# Fitting a helical minibinder to a CFA20 domain

A binder for a mixed protein surface has to cover exposed nonpolar groups while finding partners for the polar groups it takes out of water. The site considered here, on a CFA20 domain-containing protein from Cimicoidea, poses this problem across loops, strands and a helical segment, where aromatic and aliphatic side chains lie among charged ones.

Target sequence: MFRNSYQNGLLSIFYSCGSRPLRLWSKNVKNGYVKRVTDEQVKSLVLELIGNNVVSTYIACPADMSESLGIKLPFLVLIVKNLKKYFTFEIQVLDDKQTRRKFTVSNASTQTRIRNFETTLPVNLNPGWNNIQFNMAEITKKAYGTNFVECTRIHIHANCRLRRVFFSDKAYPDEELPKSYKLFQRDTSAHSLNTPPDTATRSPSQDNKSEQSSSSKRSFAN

The starting design is a 64-residue minibinder that meets the target mainly through its second and third helices.

Starting sequence: MSEERKKKLKILFVKIASEFDDPEDLLEFIEEFEFWVKKGKDPYEFLKTIVIKYGLKKELLKLI

The two are predicted to dock like this:
């Protein structure tokens, strides 16, 4: 799909507020649903994936099973709401040994399990909305001792609300992202002066977590 | 980039922007284009990616 395209900075494959958020995706639904709803916290449309069996309710990209994404950007980022239910996503990568490796990431898993072609990873989600950053190059190296070449496929299963799926060439701090890529799409101007950079992790994501300690140490030295 | 290449880019940007019929898609495109330009990346390669990403007319790739 994107292998012969110039890949630089950011590449988004899903945004919930567009006219056709699933234009690159197929969906499979069994005893559940995939639909857009208004989320009260982000105050906009999000995609809701609900199912009793997370295996059988999902979206997949590319839509054509014979096609590859061909995305060489090493970071995958999901903006996803924890619904306090089982949640799973899967990626398939190609490594420099020409081997396809599948990584299944789930909050139903308690331990990392590495097999020749498949690795299962646990994930813990905070309550509410999460920015999940997944370094595909790092995990490929850790699991198999090989170098990441490209992401070939992604599956996102029930249960979640999904706002955005994008790839990046590095881990971008929230302030460097375009407005519609931010977790809460907040104004960071004058309001930032009233909110200390070290604000506790329970604060909206604009205030905290990713750089709070580093920012306070470096920003205030004279 | 040359002045001639800047002129061609403006014409191409307007042509691609006219393919969007949804304000949210157009806003996303504009934000992504501005981010790309601010980072000093080649804007023509970005426009090729946009045609694929939004499923726009394949003829647009020939103009880029």
């Amino acid at each position: 799909m994107f292998r012969n395209s110039y890949q630089n900075g950011l590449l988004s494959i899903f945004y919930s507020c567009g006219s056709r958020p699933l234009r690159l995706w197929s969906k499979n639904v069994k005893n559940g649903y995939v639909k857009r709803v208004t989320d009260e916290q982000v105050k906009s449309l999000v995609l809701e994936l609900i199912g009793n069996n997370v295996v059988s309710t999902y979206i997949a990209c590319p839509a054509d099973m014979s096609e590859s994404l061909g995305i060489k950007l090493p970071f995958l980022v999901l903006i996803v709401k924890n619904l306090k239910k089982y949640f799973t996503f899967e990626i398939q990568v190609l490594d420099d040994k020409q081997t396809r490796r599948k990584f299944t990431v789930s909050n139903a898993s308690t331990q990392t399990r590495i097999r020749n072609f498949e690795t299962t990873l646990p994930v813990n989600l905070n309550p509410g909305w999460n920015n999940i950053q997944f370094n595909m190059a790092e995990i490929t190296k850790k699991a198999y001792g090989t170098n990441f070449v490209e992401c070939t496929r992604i599956h996102i299963h029930a249960n979640c609300r999904l706002r955005r799926v994008f790839f990046s060439d590095k881990a971008y701090p929230d302030e460097e992202l375009p407005k519609s890529y931010k977790l809460f799409q907040r104004d960071t101007s004058a309001h930032s002066l009233n909110t200390p950079p070290d604000t506790a992790t329970r604060s909206p994501s604009q205030d905290n977590k990713s750089e709070q300690s580093s920012s306070s140490k470096r920003s205030f030295a004279n | 980039m040359s002045e001639e290449r800047k002129k061609k880019l403006k014409i191409l940007f307007v042509k691609i922007a006219s393919e969007f019929d949804d304000p949210e898609d157009l806003l996303e495109f504009i934000e992504e284009f501005e981010f790309w330009v601010k980072k000093g990346k080649d804007p023509y390669e970005f426009l090729k990616t946009i045609v694929i990403k939004y499923g726009l007319k394949k003829e647009l790739l020939k103009l880029i």

All structures and outcomes here come from computational models of the complex, not from measurement. Each variant is made from the best design so far, called the incumbent, and is compared with it.

## 1. Asp25Ala + Glu31Gly

Both substitutions remove carboxylates from binder helix 2. Asp25 touches target Gly18, hydrogen-bonds to Ser19 and forms a salt bridge with Arg23, while binder Glu31 hydrogen-bonds to the backbone and side chain of target Ser180.

The result is a predicted loss. Ala25 makes no lasting contact, and Gly31 only grazes target Pro178. Binder Asp22 picks up a hydrogen bond to target Ser19, apparently too little compensation. Either substitution could be responsible.

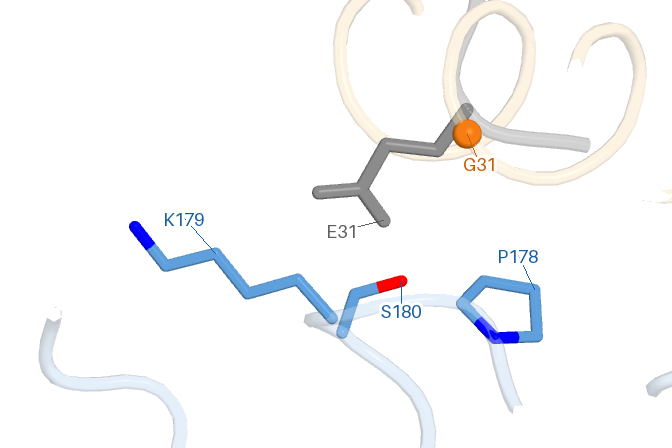
Glu31Gly near target Pro178, Lys179 and Ser180, with the old side chain in gray, the new residue in orange and target residues in blue. Here and below, any dashes link polar atoms that lie close in one sampled model; the text goes by what most predictions agree on, which may be fewer bonds.

## 2. Tyr54Glu

Binder Tyr54, in helix 3, lies against target Arg23. This variant exchanges its ring for a carboxylate.

A large predicted loss follows, and the binder can no longer be placed reliably on the target. Although glutamate could in principle pair with arginine, this spot may suit a neutral side chain better than a charge that is costly to desolvate.

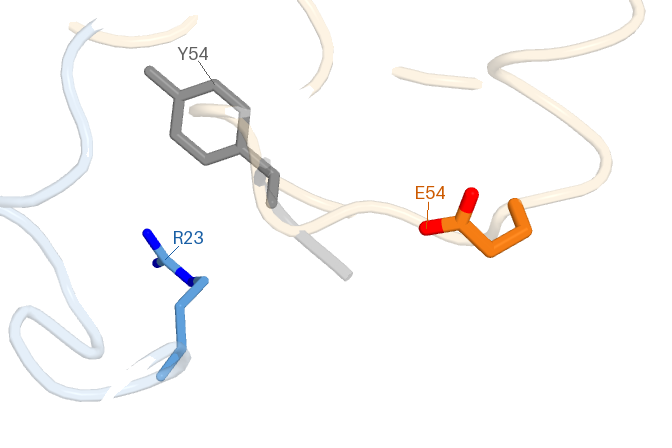
Tyr54Glu beside target Arg23, with the variant superimposed on the incumbent's pose.

## 3. Glu31Met + Glu32Asp

In helix 2, binder Glu31 hydrogen-bonds to target Ser180, and its neighbor Glu32 both rests against and hydrogen-bonds to target Tyr181. One becomes nonpolar and the other shorter.

Together they bring a large predicted loss, with no dependable model of the complex. Methionine cannot reproduce a carboxylate's hydrogen bonds, and aspartate may fall short of Tyr181, but the effects cannot be separated.

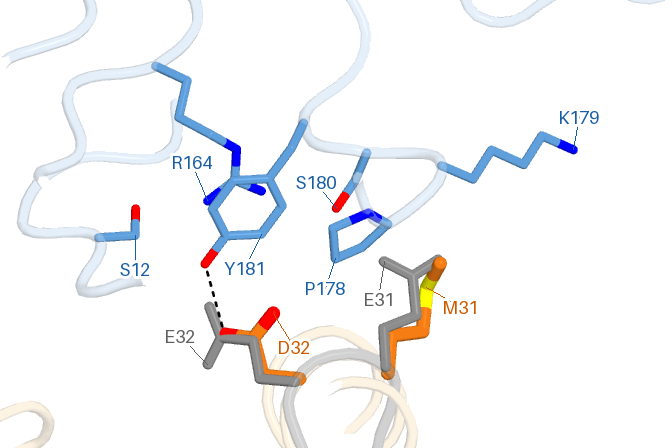
Glu31Met + Glu32Asp with target Ser12, Arg164 and Pro178 through Tyr181.

## 4. Glu31Ser

Here binder Glu31, the partner of target Ser180, is changed alone to a small hydroxyl-bearing residue.

The variant registers a predicted loss. Ser31 only brushes target Pro178, Lys179 and Ser180, and the hydrogen bonds disappear. Polarity alone seems insufficient: serine probably lacks the reach or the charge to engage Ser180.

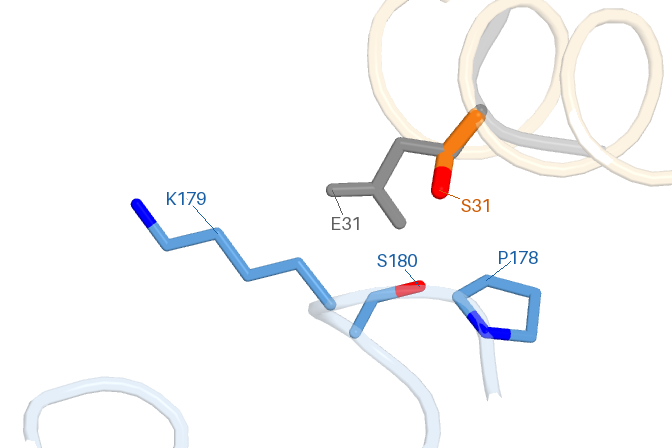
Glu31Ser beside target Pro178, Lys179 and Ser180.

## 5. Glu28Trp + Thr49Tyr

Aromatic rings replace binder Glu28 in helix 2 and Thr49 in helix 3. The glutamate lies against target Tyr15 and forms a salt bridge with Arg164, and the threonine touches target Phe2.

The predicted loss is large, and the binder's placement becomes uncertain. Removal of the salt bridge and crowding by either ring are both plausible causes.

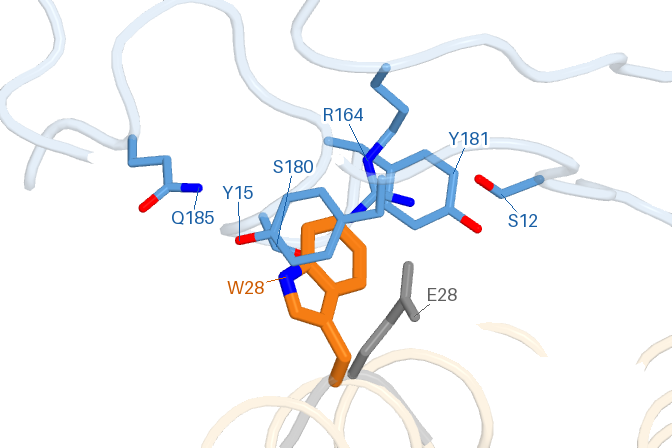
Glu28Trp, overlaid on the incumbent's pose, among target residues including Tyr15, Arg164 and Tyr181.

## 6. Phe35Val

Binder Phe35 projects from helix 2 onto a patch formed by target Leu10, Tyr172 and Pro178. Valine keeps the position nonpolar while reducing its size.

This single substitution causes a large predicted loss and leaves no convincing bound arrangement. The ring probably spans a hydrophobic patch that valine cannot cover, and valine's lower helix propensity may add to the cost.

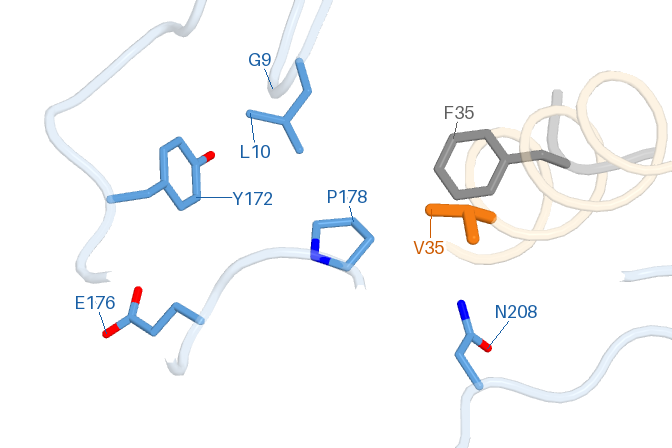
Phe35Val with nearby target residues, including Leu10, Tyr172 and Pro178.

## 7. Glu28Leu + Glu45Leu

Leucine replaces both binder Glu28, which contacts target Tyr15 and Arg164, and binder Glu45, which reaches from helix 3 to target Tyr6.

The pair gives a predicted loss. Leu28 still touches Tyr15 and Leu45 still touches Tyr6, but the salt bridge to Arg164 is gone. That missing charge pair is the likeliest explanation, although a cost at position 45 cannot be excluded.

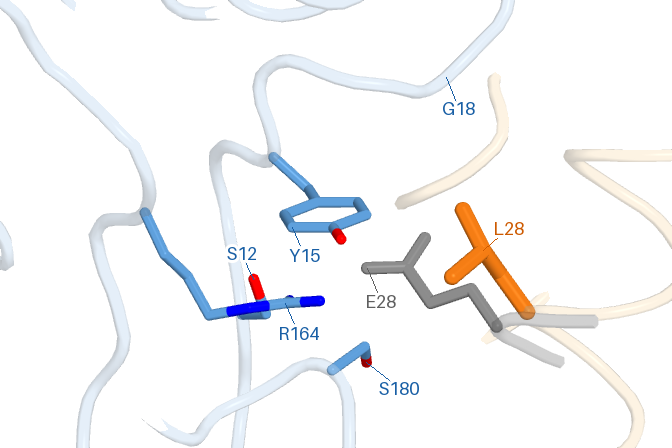
Glu28Leu among target Ser12, Tyr15, Gly18, Arg164 and Ser180.

## 8. Glu45Asp + Tyr54Asp

Both substitutions put aspartate into binder helix 3, where Glu45 meets target Tyr6 and Tyr54 meets target Arg23.

The outcome is a large predicted loss, without a trustworthy binding geometry. The resemblance to Tyr54Glu suggests that an acid is poorly tolerated at position 54, though shortening residue 45 may also contribute.

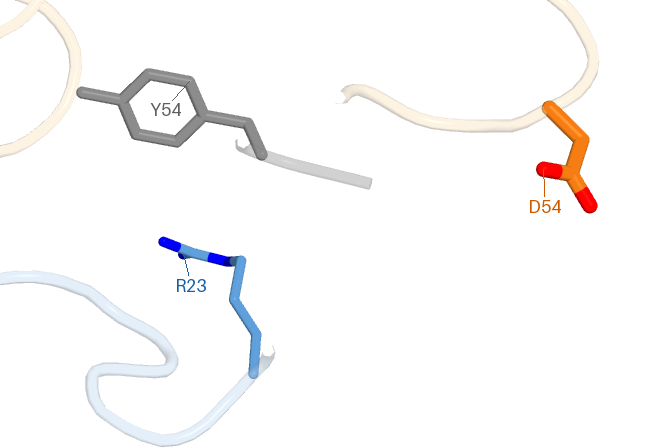
Tyr54Asp beside target Arg23, with the variant placed in the incumbent's pose.

## 9. Trp36Phe

Binder Trp36, in helix 2, rests against target Asn8. Phenylalanine offers a smaller aromatic group with no hydrogen-bond donor.

A predicted gain makes this variant the incumbent. Phe36 contacts target Gly9 and Leu10 as well as Asn8, and binder Glu45 acquires a hydrogen bond to the backbone of target Tyr6. The smaller ring appears to settle more closely against this stretch of chain, and it is carried forward.

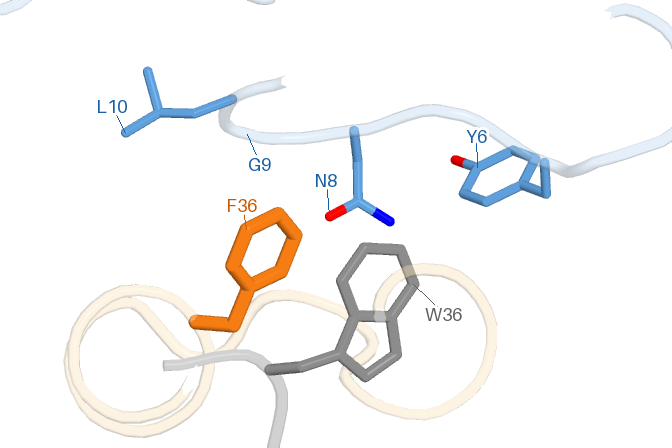
Trp36Phe with target Tyr6, Asn8, Gly9 and Leu10.

## 10. Glu28Arg + Lys38Trp

One substitution reverses the charge of binder Glu28, beside target Tyr15 and Arg164. The other alters Lys38, a helix 2 residue with no persistent target contact.

The models return a large predicted loss and no well-defined complex. Repulsion between Arg28 and target Arg164 is a reasonable inference, consistent with the other variants that remove this acid, but the tryptophan's effect is not isolated.

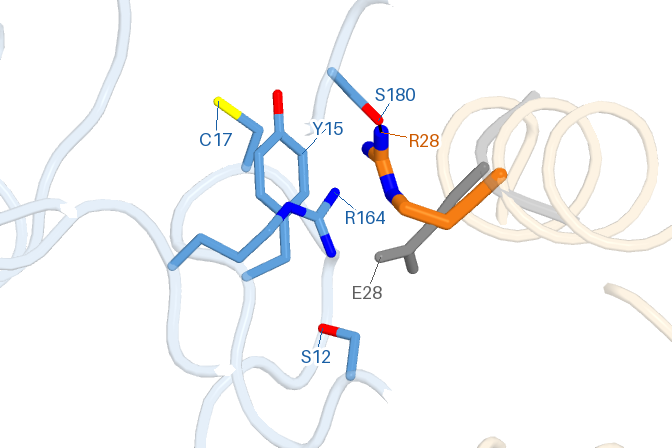
Glu28Arg among target Ser12, Tyr15, Cys17, Arg164 and Ser180.

## 11. Asp25Glu

Binder Asp25 hydrogen-bonds to the backbone and side chain of target Ser19 and pairs with Arg23. Glutamate carries the same charge one methylene farther out.

The extension produces a predicted loss. Glu25 keeps the salt bridge but gives up Ser19, whose hydrogen bonds pass to binder Asp22. The short side chain's fit against this target loop seems to matter beyond its charge.

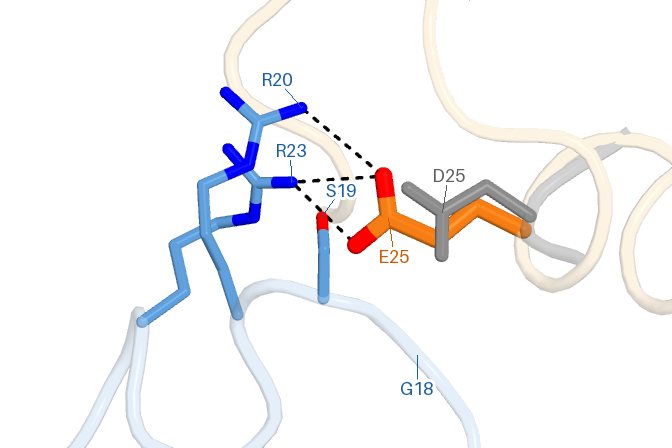
Asp25Glu beside target Gly18, Ser19, Arg20 and Arg23.

## 12. Glu24Met

Binder Glu24, early in helix 2, makes only glancing contact with target Cys17 in the incumbent. Methionine removes its charge.

Predicted binding is essentially unchanged, and the incumbent stays. Met24 merely skims target Tyr15 and Cys17, which suggests a peripheral position where neither side chain contributes much.

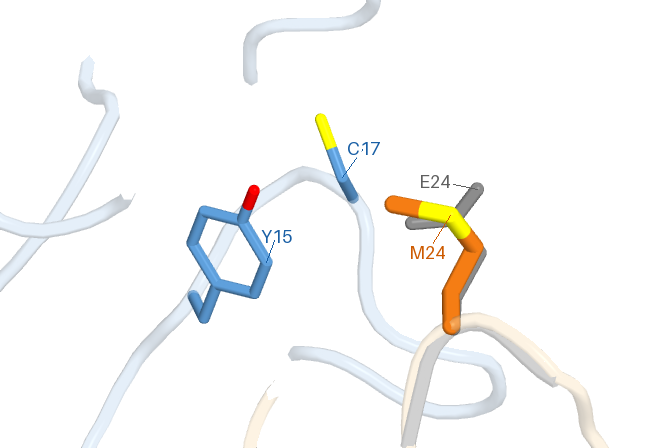
Glu24Met near target Tyr15 and Cys17.

## 13. Thr49Ser

This substitution removes a methyl group from binder Thr49, which sits against target Phe2.

The result is a predicted gain, and Ser49 joins Phe36 in the incumbent. The serine itself touches target Phe2 and Leu11 only lightly, so its own contacts do not explain the outcome. Elsewhere, binder Lys53 shifts its packing from target Ser12 to Phe2 and Leu24, and the backbone of binder Asp42 hydrogen-bonds to target Asn8. A small resettling of the binder may be responsible, outweighing the disappearance of the salt bridge between binder Asp25 and target Arg23.

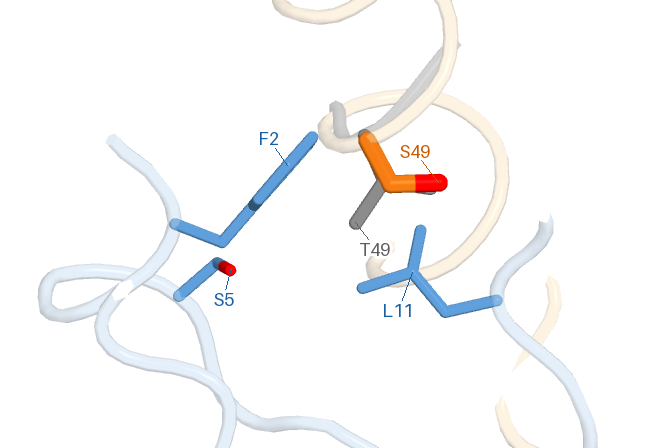
Thr49Ser with target Phe2, Ser5 and Leu11.

## 14. Glu31Asp

Binder Glu31, still hydrogen-bonded to target Ser180, is shortened while keeping its carboxylate.

Neither a gain nor a loss is predicted, so Glu31 is retained. Asp31 preserves the hydrogen bonds to the backbone and side chain of Ser180 and also lies against that residue. Set beside Glu31Ser, this suggests that the carboxylate matters more than its exact reach.

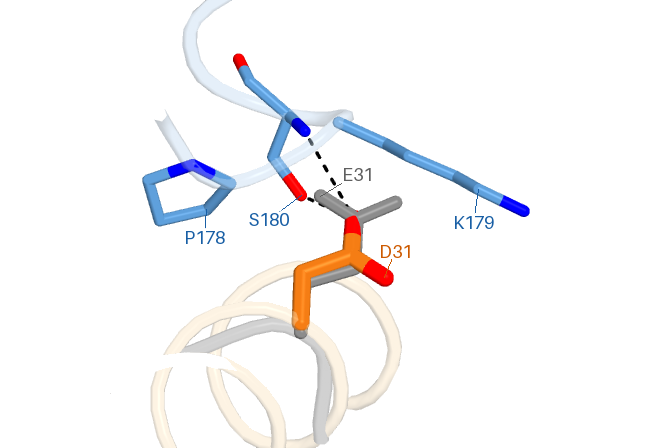
Glu31Asp beside target Pro178, Lys179 and Ser180.

## 15. Tyr44Phe + Ser49Ile

Both positions in binder helix 3 become more hydrophobic. Tyr44 has no stable contact with the target, while Ser49 grazes target Phe2 and Leu11.

The variant yields a predicted gain, and both substitutions pass into the incumbent. Ile49 packs against Phe2 and Leu11, whereas Phe44 remains out of contact. Better nonpolar packing at position 49 is a plausible cause, but an indirect effect of Phe44 is possible. Since serine outperforms threonine here, size alone cannot explain the series.

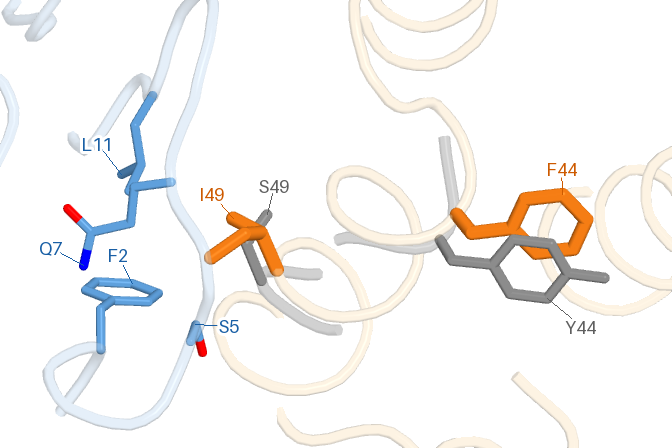
Tyr44Phe + Ser49Ile with target Phe2, Ser5, Gln7 and Leu11.

## 16. Ile52Val + Lys53Leu

Farther along helix 3, binder Ile52 covers target Met1 and Phe2. Binder Lys53 lies against target Phe2 and Leu24 and hydrogen-bonds to the backbone of Ser12.

Replacing them incurs a large predicted loss. Val52 and Leu53 each retain only the contact with Phe2. The shorter side chains probably cannot reach the surrounding residues, and leucine has no amino group to offer Ser12. How the cost divides between them is unknown.

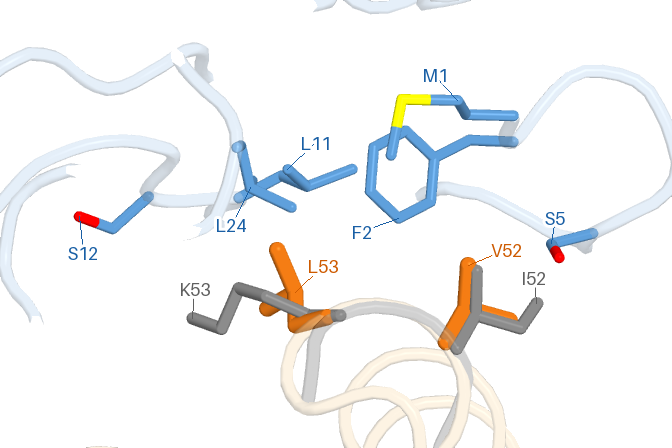
Ile52Val + Lys53Leu among target residues including Met1, Phe2, Ser12 and Leu24.

## 17. Lys39Tyr + Tyr54Gln

Binder Lys39, in helix 2, touches target Glu176 and forms a salt bridge with it. Binder Tyr54 still rests on target Arg23.

The prediction is about level with the incumbent, and neither substitution is kept. Tyr39 contacts Glu176 without a salt bridge, the backbone of Gln54 hydrogen-bonds to Arg23, and binder Ile49 adds contact with target Gln7. Unless opposing effects cancel, neither the charge at 39 nor the ring at 54 is essential. The earlier losses at 54 may therefore reflect the added acid more than the missing ring.

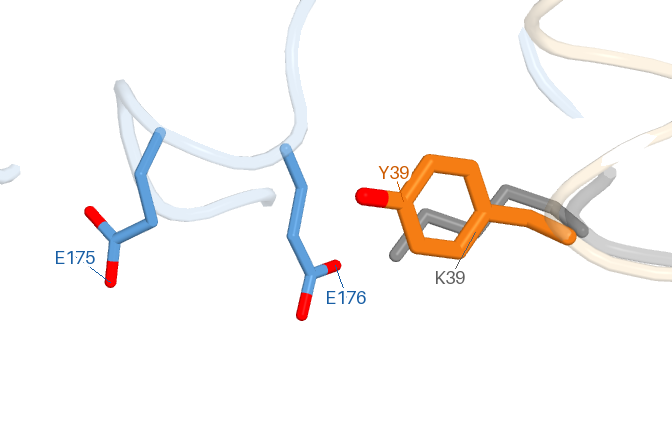
Lys39Tyr near target Glu175 and Glu176.

## The resulting design and what the site favors

The best design is variant 15, which carries Trp36Phe + Tyr44Phe + Thr49Ile relative to the start. It shows a large predicted gain over the starting design, and its interface is modelled with confidence.

Final sequence: MSEERKKKLKILFVKIASEFDDPEDLLEFIEEFEFFVKKGKDPFEFLKIIVIKYGLKKELLKLI

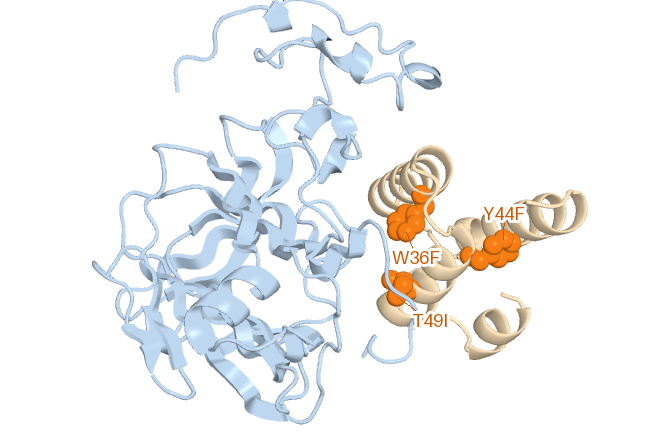
The whole final complex, with the target in pale blue, the binder in pale orange and side chains that differ from the start as orange spheres.

The predictions favor a binder that covers two nonpolar regions. From helix 2, Phe35 spans target Leu10, Tyr172 and Pro178, while phenylalanine at 36 suits target Asn8 through Leu10 better than tryptophan does. From helix 3, Ile49, Ile52 and Lys53 gather around target Phe2, with the lysine also bonding to the backbone of target Ser12. Support for these helix 3 residues comes from paired substitutions.

Around this packing, the models favor well-placed binder carboxylates: aspartate at 25 for target Ser19, and either glutamate or aspartate at 31 for target Ser180. Paired substitutions also point to keeping glutamate at 28 for target Arg164 and at 32 for target Tyr181. Binder positions 24 and 39 appear more permissive, and 54 seems to accept neutral glutamine as well as tyrosine.

The predictions argue most directly against an acid at 54, a small side chain such as valine at 35, a longer acid at 25 and removal of the carboxylate at 31. With less certainty, they also disfavor replacing the acid at 28 and shortening residues 52 and 53 together.